Biochemist: The target is an ASCH domain protein from Roseimaritima ulvae, with this sequence: MRAITVHRPWAWAIAEGLKTYENRSWYSDYTGRLLIHAGTSKGSDVTAVEFMRSINIDPSAFQQMPRGAIVAVVDMVGCEAFSPAPSLLDPSPVPIADPWAFGPYCFRLANVTKLAEPVPCKGQLGLWNPTAGVVRRVTRQFRDCLLQR

The starting design is an 86-residue minibinder: GEVKEELKELIREMFRYLESSFPEELVEEIEKISEEDARSLVRLGRAIKEFMKEDPSFAKDKSNRRQLVSMLSAALTRVIRRSRRR

The predicted pose of the binder on its target:
Amino acid sequence: MRAITVHRPWAWAIAEGLKTYENRSWYSDYTGRLLIHAGTSKGSDVTAVEFMRSINIDPSAFQQMPRGAIVAVVDMVGCEAFSPAPSLLDPSPVPIADPWAFGPYCFRLANVTKLAEPVPCKGQLGLWNPTAGVVRRVTRQFRDCLLQR
Amino acid sequence: GEVKEELKELIREMFRYLESSFPEELVEEIEKISEEDARSLVRLGRAIKEFMKEDPSFAKDKSNRRQLVSMLSAALTRVIRRSRRR
Repeated sequence: MRAITVHRPWAWAIAEGLKTYENRSWYSDYTGRLLIHAGTSKGSDVTAVEFMRSINIDPSAFQQMPRGAIVAVVDMVGCEAFSPAPSLLDPSPVPIADPWAFGPYCFRLANVTKLAEPVPCKGQLGLWNPTAGVVRRVTRQFRDCLLQR
Repeated sequence: GEVKEELKELIREMFRYLESSFPEELVEEIEKISEEDARSLVRLGRAIKEFMKEDPSFAKDKSNRRQLVSMLSAALTRVIRRSRRR
């Protein structure tokens, strides 16, 4: 079970089930459970907020999400290379006609489960492996969330 | 209007960051969007520029610049599609 560190406004959008793609400069063939870690950096907050507002999403609730913690579990279902061929007039210049897909590699996310109690831990670059203790705390809450549907 | 002219200039600047040509068909589409949507996209474009100034090492990587420009492009595309649905 792997994790990925995402800046907090983007992590909030994933946890809310709004953001269906995560964009990276690198490819991965990983599929399976993916823990969404809200990072500690504030550097992209304004950009993320303005992006979401430009597509009529109010992200102000992101400020209630803790930094430095696992906040959601998703399924990573694939990685697609996005060509930014700029036919903005063509509604599907690539198969990914989704405002969250910026590329160059888009990780498709599905089946989001927001954790009731975020699990503090340090983040790492790329896809990383949380400690067994972190995985156990997440897995327990993940099962509990599914049972309380 | 004045805000739509600023938006066009911001988009041209973003395409220069990619060393790419501005797609001129965008001019017609930008003129059709609402002033409120244009202001929102201008705020996004300004935020992207400011982010690149604040983190030059991120902006040095061509792939990272492409990601930022694609963010503005994705927002614009959604706005254009919304205005076509009326």

How does it sit on the target?

Structural biologist: Mainly through helices 3 and 5. From helix 3, Leu44 rests against target Glu50 and Phe51, and Arg43 forms a salt bridge with that glutamate. From helix 5, Met71 nestles among target Trp10, Thr47, Phe51 and Phe102, while Gln67 hydrogen-bonds to the target backbone. Helices 1 and 2 meet the target loop around Pro86 to Leu89. Every structure here, and every gain, loss or lack of change, is computed rather than measured.

Biochemist: What does Ser40Arg do in the binder's helix 3?

Structural biologist: Predicted binding is improved, and this design becomes the current lead. Arginine keeps serine's contact with target Ser54 and adds a hydrogen bond to Asn56. Its longer reach probably explains the gain, although binder Ala47 loses contact with target Val46.

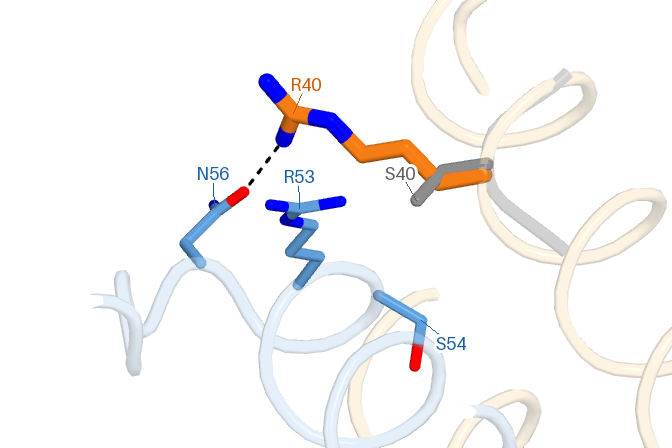
Ser40Arg, with the old side chain in gray, the new one in orange, and target Arg53, Ser54 and Asn56 in blue. Only one of the repeated predictions is pictured each time, with dashes for its possible hydrogen bonds; the text goes by what most predictions agree on, which may be fewer bonds.

Biochemist: What about Leu44Gln in helix 3 with Gln67Asp in helix 5?

Structural biologist: Predicted binding is sharply reduced, and the binder cannot be placed reliably. Leu44 lies against target Glu50 and Phe51 in the current lead, and Gln67 bonds to the backbone of target Asn23 and Gly103. Making the first polar or the second short and acidic could each be costly.

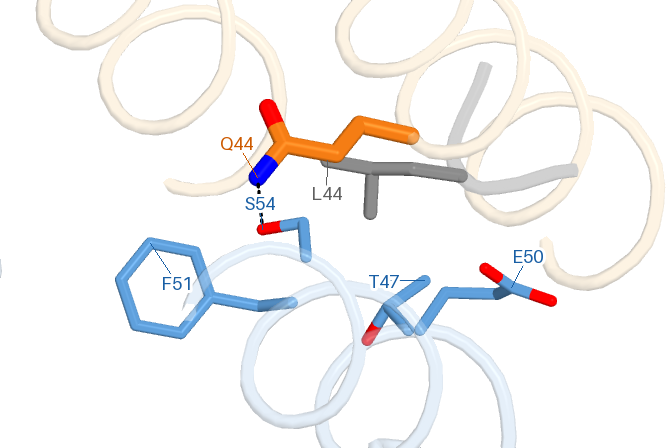
Leu44Gln beside target Thr47, Glu50, Phe51 and Ser54.

Biochemist: And Ile48Val in helix 3 with Arg82Lys in helix 5?

Structural biologist: This pair greatly reduces predicted binding. Either side chain at 48 only grazes target Thr47, and lysine gives up arginine's faint contact with target Ile55 and Asn56. Such small differences do not explain the loss.

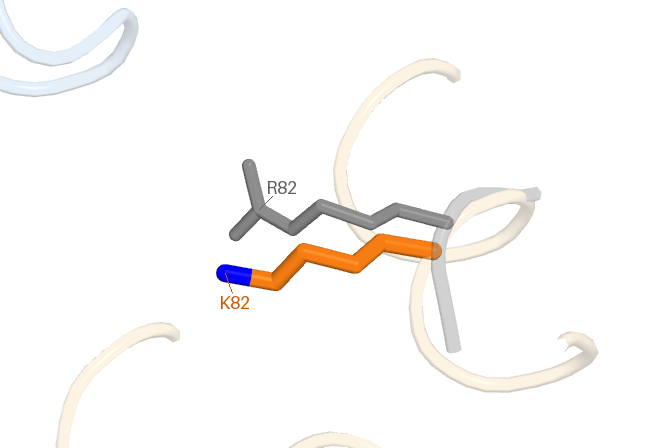
Arg82Lys, with the old binder laid onto the new pose and no target residue near enough to draw.

Biochemist: How does Val79Glu in helix 5 fare?

Structural biologist: Predicted binding is reduced. Valine just brushes target Ser54, and glutamate brushes Ser54 and Asn56. Elsewhere, target Phe102 loses its backbone hydrogen bond with binder Ser70 and its packing with Ala74, so the new charge may disturb how the helix sits.

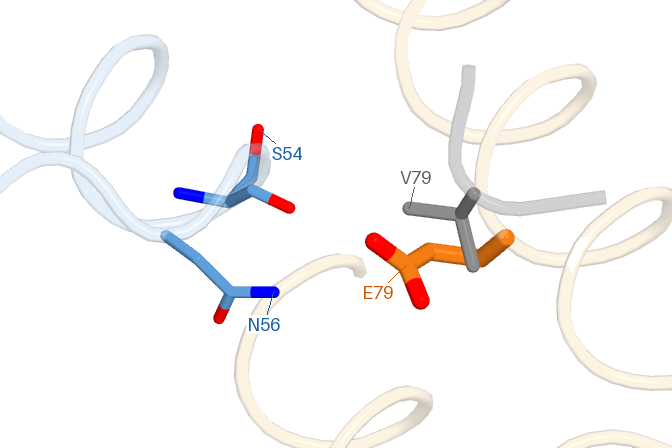
Val79Glu near target Ser54 and Asn56.

Biochemist: Suppose Ser20Gly, in a loop, joins Met71Phe, Ala74Gln and Val79Tyr in helix 5?

Structural biologist: The design shows a large reduction in predicted binding, with no dependable model of the complex. In the current lead, Met71 fits among target Trp10, Phe51 and Phe102, and Ala74 against Pro99 and Phe102, while the other positions offer little contact. Crowding of that aromatic patch is plausible, but no single replacement can be blamed.

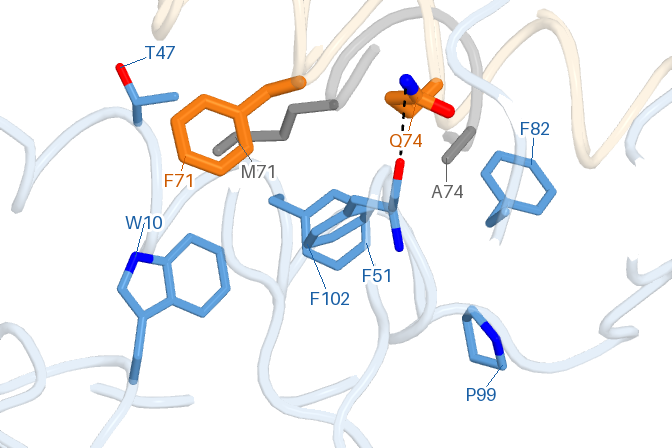
Met71Phe and Ala74Gln amid target Trp10, Phe51, Pro99 and Phe102.

Biochemist: What happens when Arg81Asp reverses a charge in helix 5?

Structural biologist: Predicted binding is essentially unchanged, so the current lead stays. Arginine's contact with target Ala97 disappears, as does binder Ser70's hydrogen bond to the backbone of target Phe102. Neither seems essential.

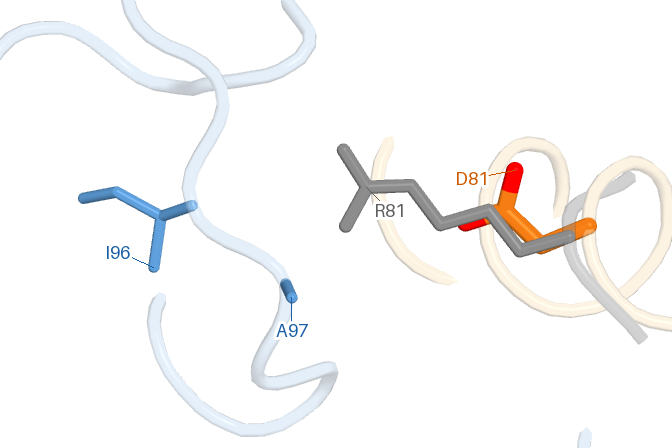
Arg81Asp beside target Ile96 and Ala97.

Biochemist: And Ala74Glu alone, in the same helix?

Structural biologist: That strongly reduces predicted binding. Alanine touches target Pro99 and Phe102, whereas glutamate touches Pro99 and Phe51, and binder Ala75 loses its own contact with target Phe51. A larger, charged side chain probably suits this close hydrophobic surface poorly, since burying a carboxylate strips away its water.

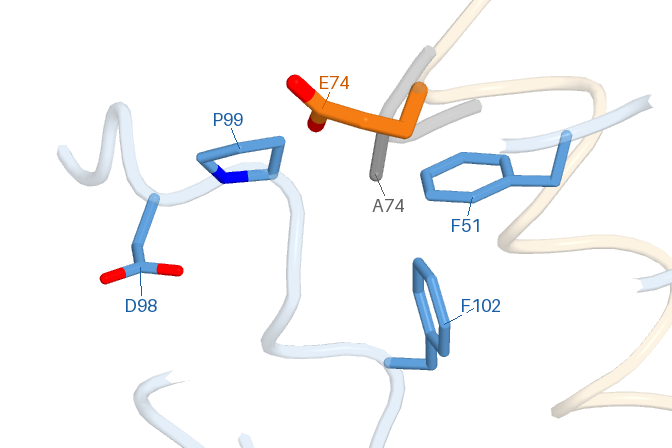
Ala74Glu among target Phe51, Asp98, Pro99 and Phe102.

Biochemist: What comes of Leu26Tyr in helix 2 with Arg78Tyr in helix 5?

Structural biologist: Predicted binding is improved, and both tyrosines join Arg40 in the current lead. Where Leu26 has no persistent contact, Tyr26 lies against target Pro86 and Leu88. Tyr78 keeps arginine's partners, target Ile55 and Pro99. Aromatic rings suit such nonpolar surfaces, so either replacement may contribute. The gain comes despite losing Ser70's hydrogen bond to the target backbone.

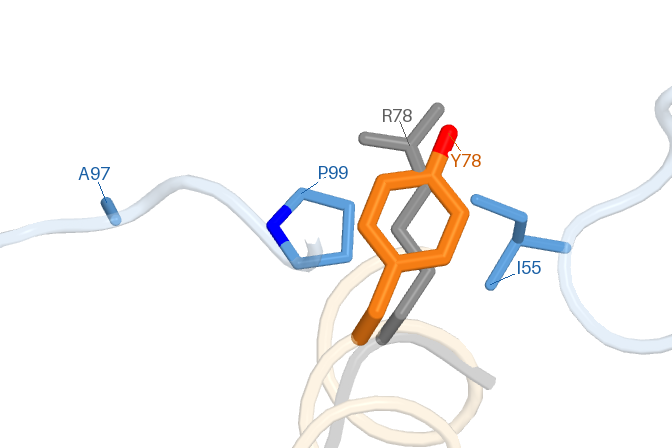
Arg78Tyr with target Ile55, Ala97 and Pro99.

Biochemist: How about Phe22Tyr, in a binder loop, with Gln67Met?

Structural biologist: They leave predicted binding about the same and are not adopted. Tyr22 gains only a glancing contact with target Pro86. Met67 gives up the hydrogen bond to target Gly103 but adds packing with Arg24 and Pro104 alongside Phe102, which may compensate.

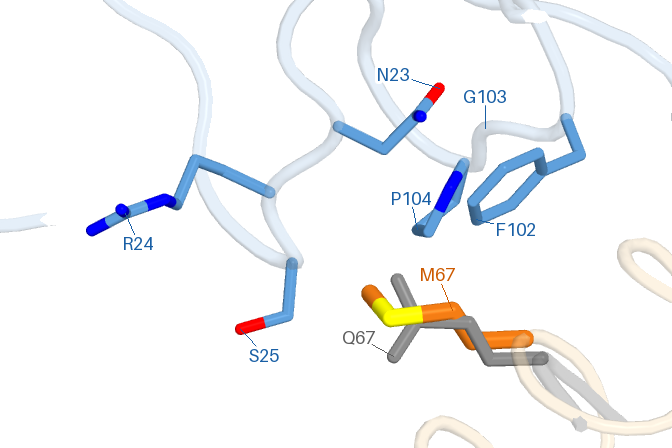
Gln67Met near target Arg24, Phe102, Gly103 and Pro104.

Biochemist: What does Glu28Ala do in helix 2?

Structural biologist: Predicted binding is practically unchanged, and the current lead stands. Neither side chain makes lasting contact with the target, which fits a position outside the interface.

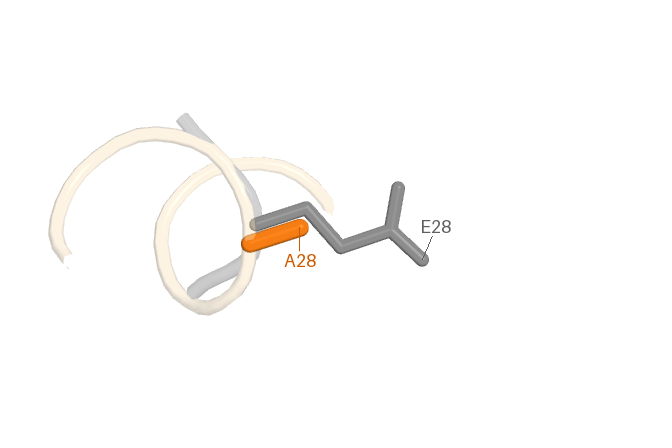
Glu28Ala, with no target residue close enough to show.

Biochemist: And Phe15Lys in helix 1 with Ala47Gly in helix 3?

Structural biologist: Together they reduce predicted binding. Lysine loses phenylalanine's contact with target Pro86. Alanine rests against target Thr47 and Glu50, while glycine only skims Thr47. Glycine removes a packing methyl group and can loosen a helix, though its effect is not isolated here.

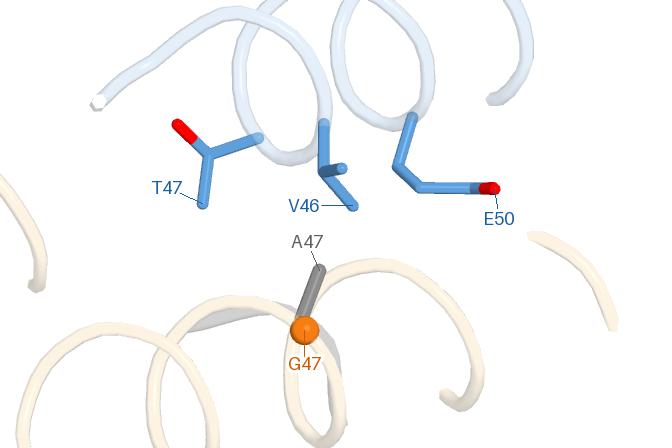
Ala47Gly facing target Val46, Thr47 and Glu50.

Biochemist: What if Phe15Ile accompanies Ser73Gln in helix 5?

Structural biologist: There is no appreciable change in predicted binding, and neither is kept. Phe15's packing with target Pro86 goes, along with Ser73's light touch on the same residue. The ring at 15 therefore looks dispensable in this design.

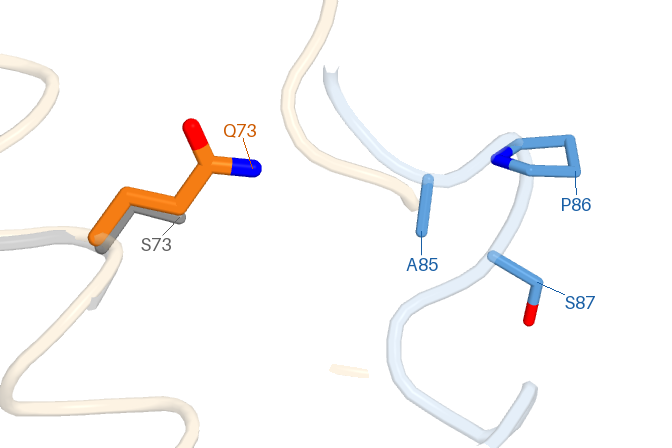
Ser73Gln beside target Ala85, Pro86 and Ser87.

Biochemist: How does a design with Phe15Trp, Arg40Gln, Leu44Ile and Arg81His compare?

Structural biologist: Its predicted binding is reduced. Gln40 trades the hydrogen bond with target Asn56 for bonds to Glu50, Ile44 keeps leucine's partners, and Trp15 and His81 offer little contact. Target Glu50 loses its salt bridge with binder Arg43 and its packing with Ala47. A less favorable seating of helix 3 may outweigh new hydrogen bonds from binder Gln67 and Arg82.

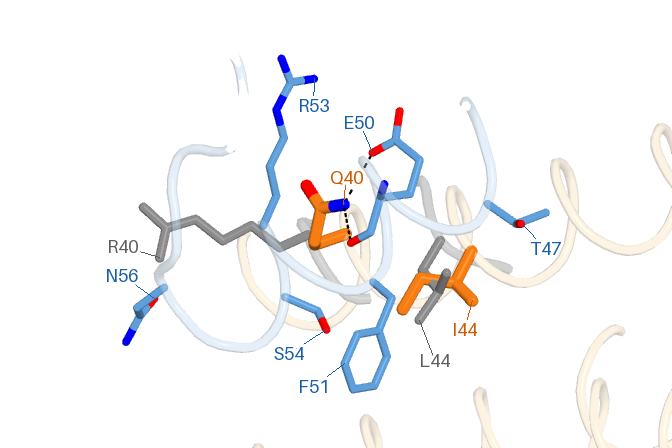
Arg40Gln and Leu44Ile along target Glu50, Phe51, Arg53, Ser54 and Asn56.

Biochemist: What about Tyr26Leu with Leu41His, Ala47Val and Phe51Trp in the binder's helix 3?

Structural biologist: Predicted binding is reduced here too. His41 settles against target Ser54 and Val47 adds Val46, but Leu26 loses target Pro86. Binder Trp51 also fails to keep phenylalanine's contacts with target Gly43, Ser44 and Thr47. The lost aromatic packing may matter more than the additions.

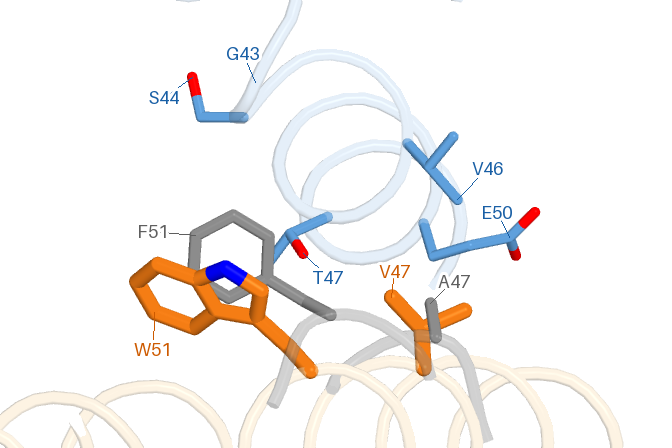
Ala47Val and Phe51Trp near target Gly43, Ser44, Val46, Thr47 and Glu50.

Biochemist: And Phe22Tyr and Glu28Ala combined with Ser70Gly and Arg81Lys in helix 5?

Structural biologist: Predicted binding is improved, and all four enter the current lead. Tyr22 gains contact with target Ser87, Gly70 eases away from target Phe102, and positions 28 and 81 still contribute little contact. Binder Phe15 and Tyr26 now reach target Ala85, and Leu18 reaches Pro84, although Gln67 loses its bond to target Gly103. Removing the side chain at 70 may let the binder settle against that target loop, but the credit belongs to the combination.

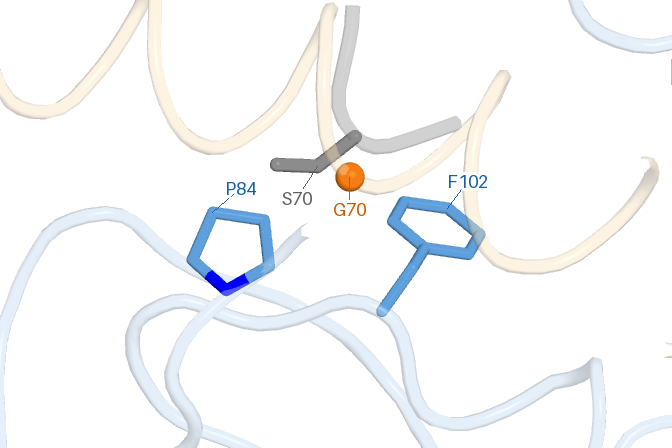
Ser70Gly with target Pro84 and Phe102.

Biochemist: What follows from Ser63Gly with Gln67Met, both in helix 5?

Structural biologist: Predicted binding stays roughly level, so neither is carried forward. Gly63 loosens the contact with target Ser25. Met67 exchanges a backbone hydrogen bond to target Asn23 for packing with Arg24 and Ser25, while keeping Phe102 and Pro104. Again, packing seems able to stand in for glutamine's bonding.

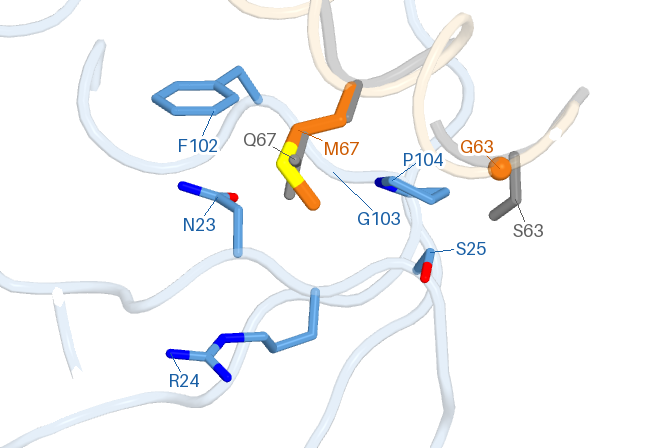
Gln67Met and Ser63Gly near target Asn23, Arg24, Ser25, Phe102 and Pro104.

Biochemist: What does Leu44Ile do by itself?

Structural biologist: It reduces predicted binding severely. Isoleucine still meets target Glu50 and Phe51, but its neighbors shift: Arg40 loses its bond to target Asn56, Ala47 leaves target Glu50, and binder Phe51 leaves target Ser44. Branching closer to the backbone probably changes how helix 3 lies, so hydrophobicity alone appears insufficient.

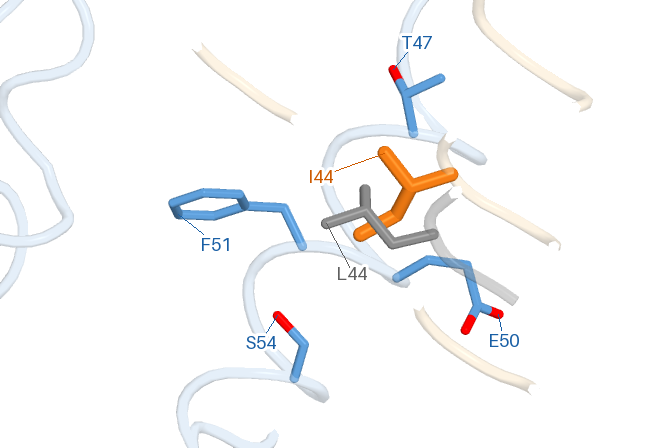
Leu44Ile beside target Thr47, Glu50, Phe51 and Ser54.

Biochemist: And Phe15Val, Arg40Lys, Gly70Phe and Arg82Tyr together?

Structural biologist: Predicted binding is reduced. Lys40 preserves arginine's contacts, and Phe70 presses against target Pro84 and Phe102, but Val15 and Tyr82 lose touch with the target. Binder Leu18, Tyr22 and Glu25 also lose interactions with target Pro84, Ser87 and Leu88, respectively. Bulk at 70 might push that loop away, though the other replacements could contribute.

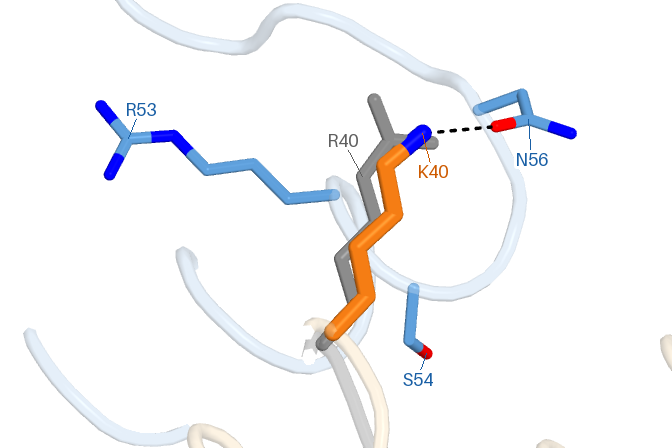
Arg40Lys with target Arg53, Ser54 and Asn56.

Biochemist: Which design comes out best overall?

Structural biologist: The one carrying Phe22Tyr, Leu26Tyr, Glu28Ala, Ser40Arg, Ser70Gly, Arg78Tyr and Arg81Lys. Its predicted binding is greatly improved over the start, and its interface is modelled with confidence.

Its sequence is: GEVKEELKELIREMFRYLESSYPEEYVAEIEKISEEDARRLVRLGRAIKEFMKEDPSFAKDKSNRRQLVGMLSAALTYVIKRSRRR

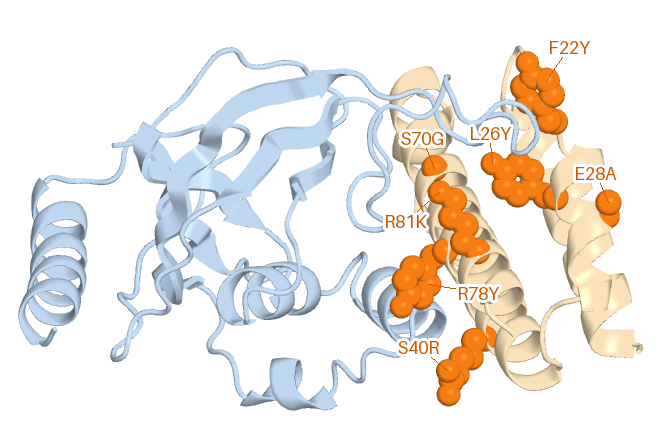
The whole final complex, with the target pale blue, the binder pale orange, and side chains that differ from the start as orange spheres.

Biochemist: So what does this target want from a binder?

Structural biologist: The predictions favor a closely fitted hydrophobic center: leucine at 44 against target Glu50 and Phe51, methionine at 71 among the target's aromatic rings, and a small alanine at 74 beside target Pro99. Binder Ala47, Phe51 and Tyr78 extend that surface, though their support comes from combined replacements.

Around it, they favor arginine at 40 reaching target Asn56, Arg43 paired with target Glu50, and glutamine or methionine at 67. They also favor broad contact with the target loop from Pro84 to Leu89, seen with binder tyrosines at 22 and 26 and glycine at 70.

The clearest things to avoid are isoleucine at 44 and glutamate at 74 or 79, each of which reduces predicted binding on its own. Extra bulk at 70 or 71 is also suspect, with less certainty.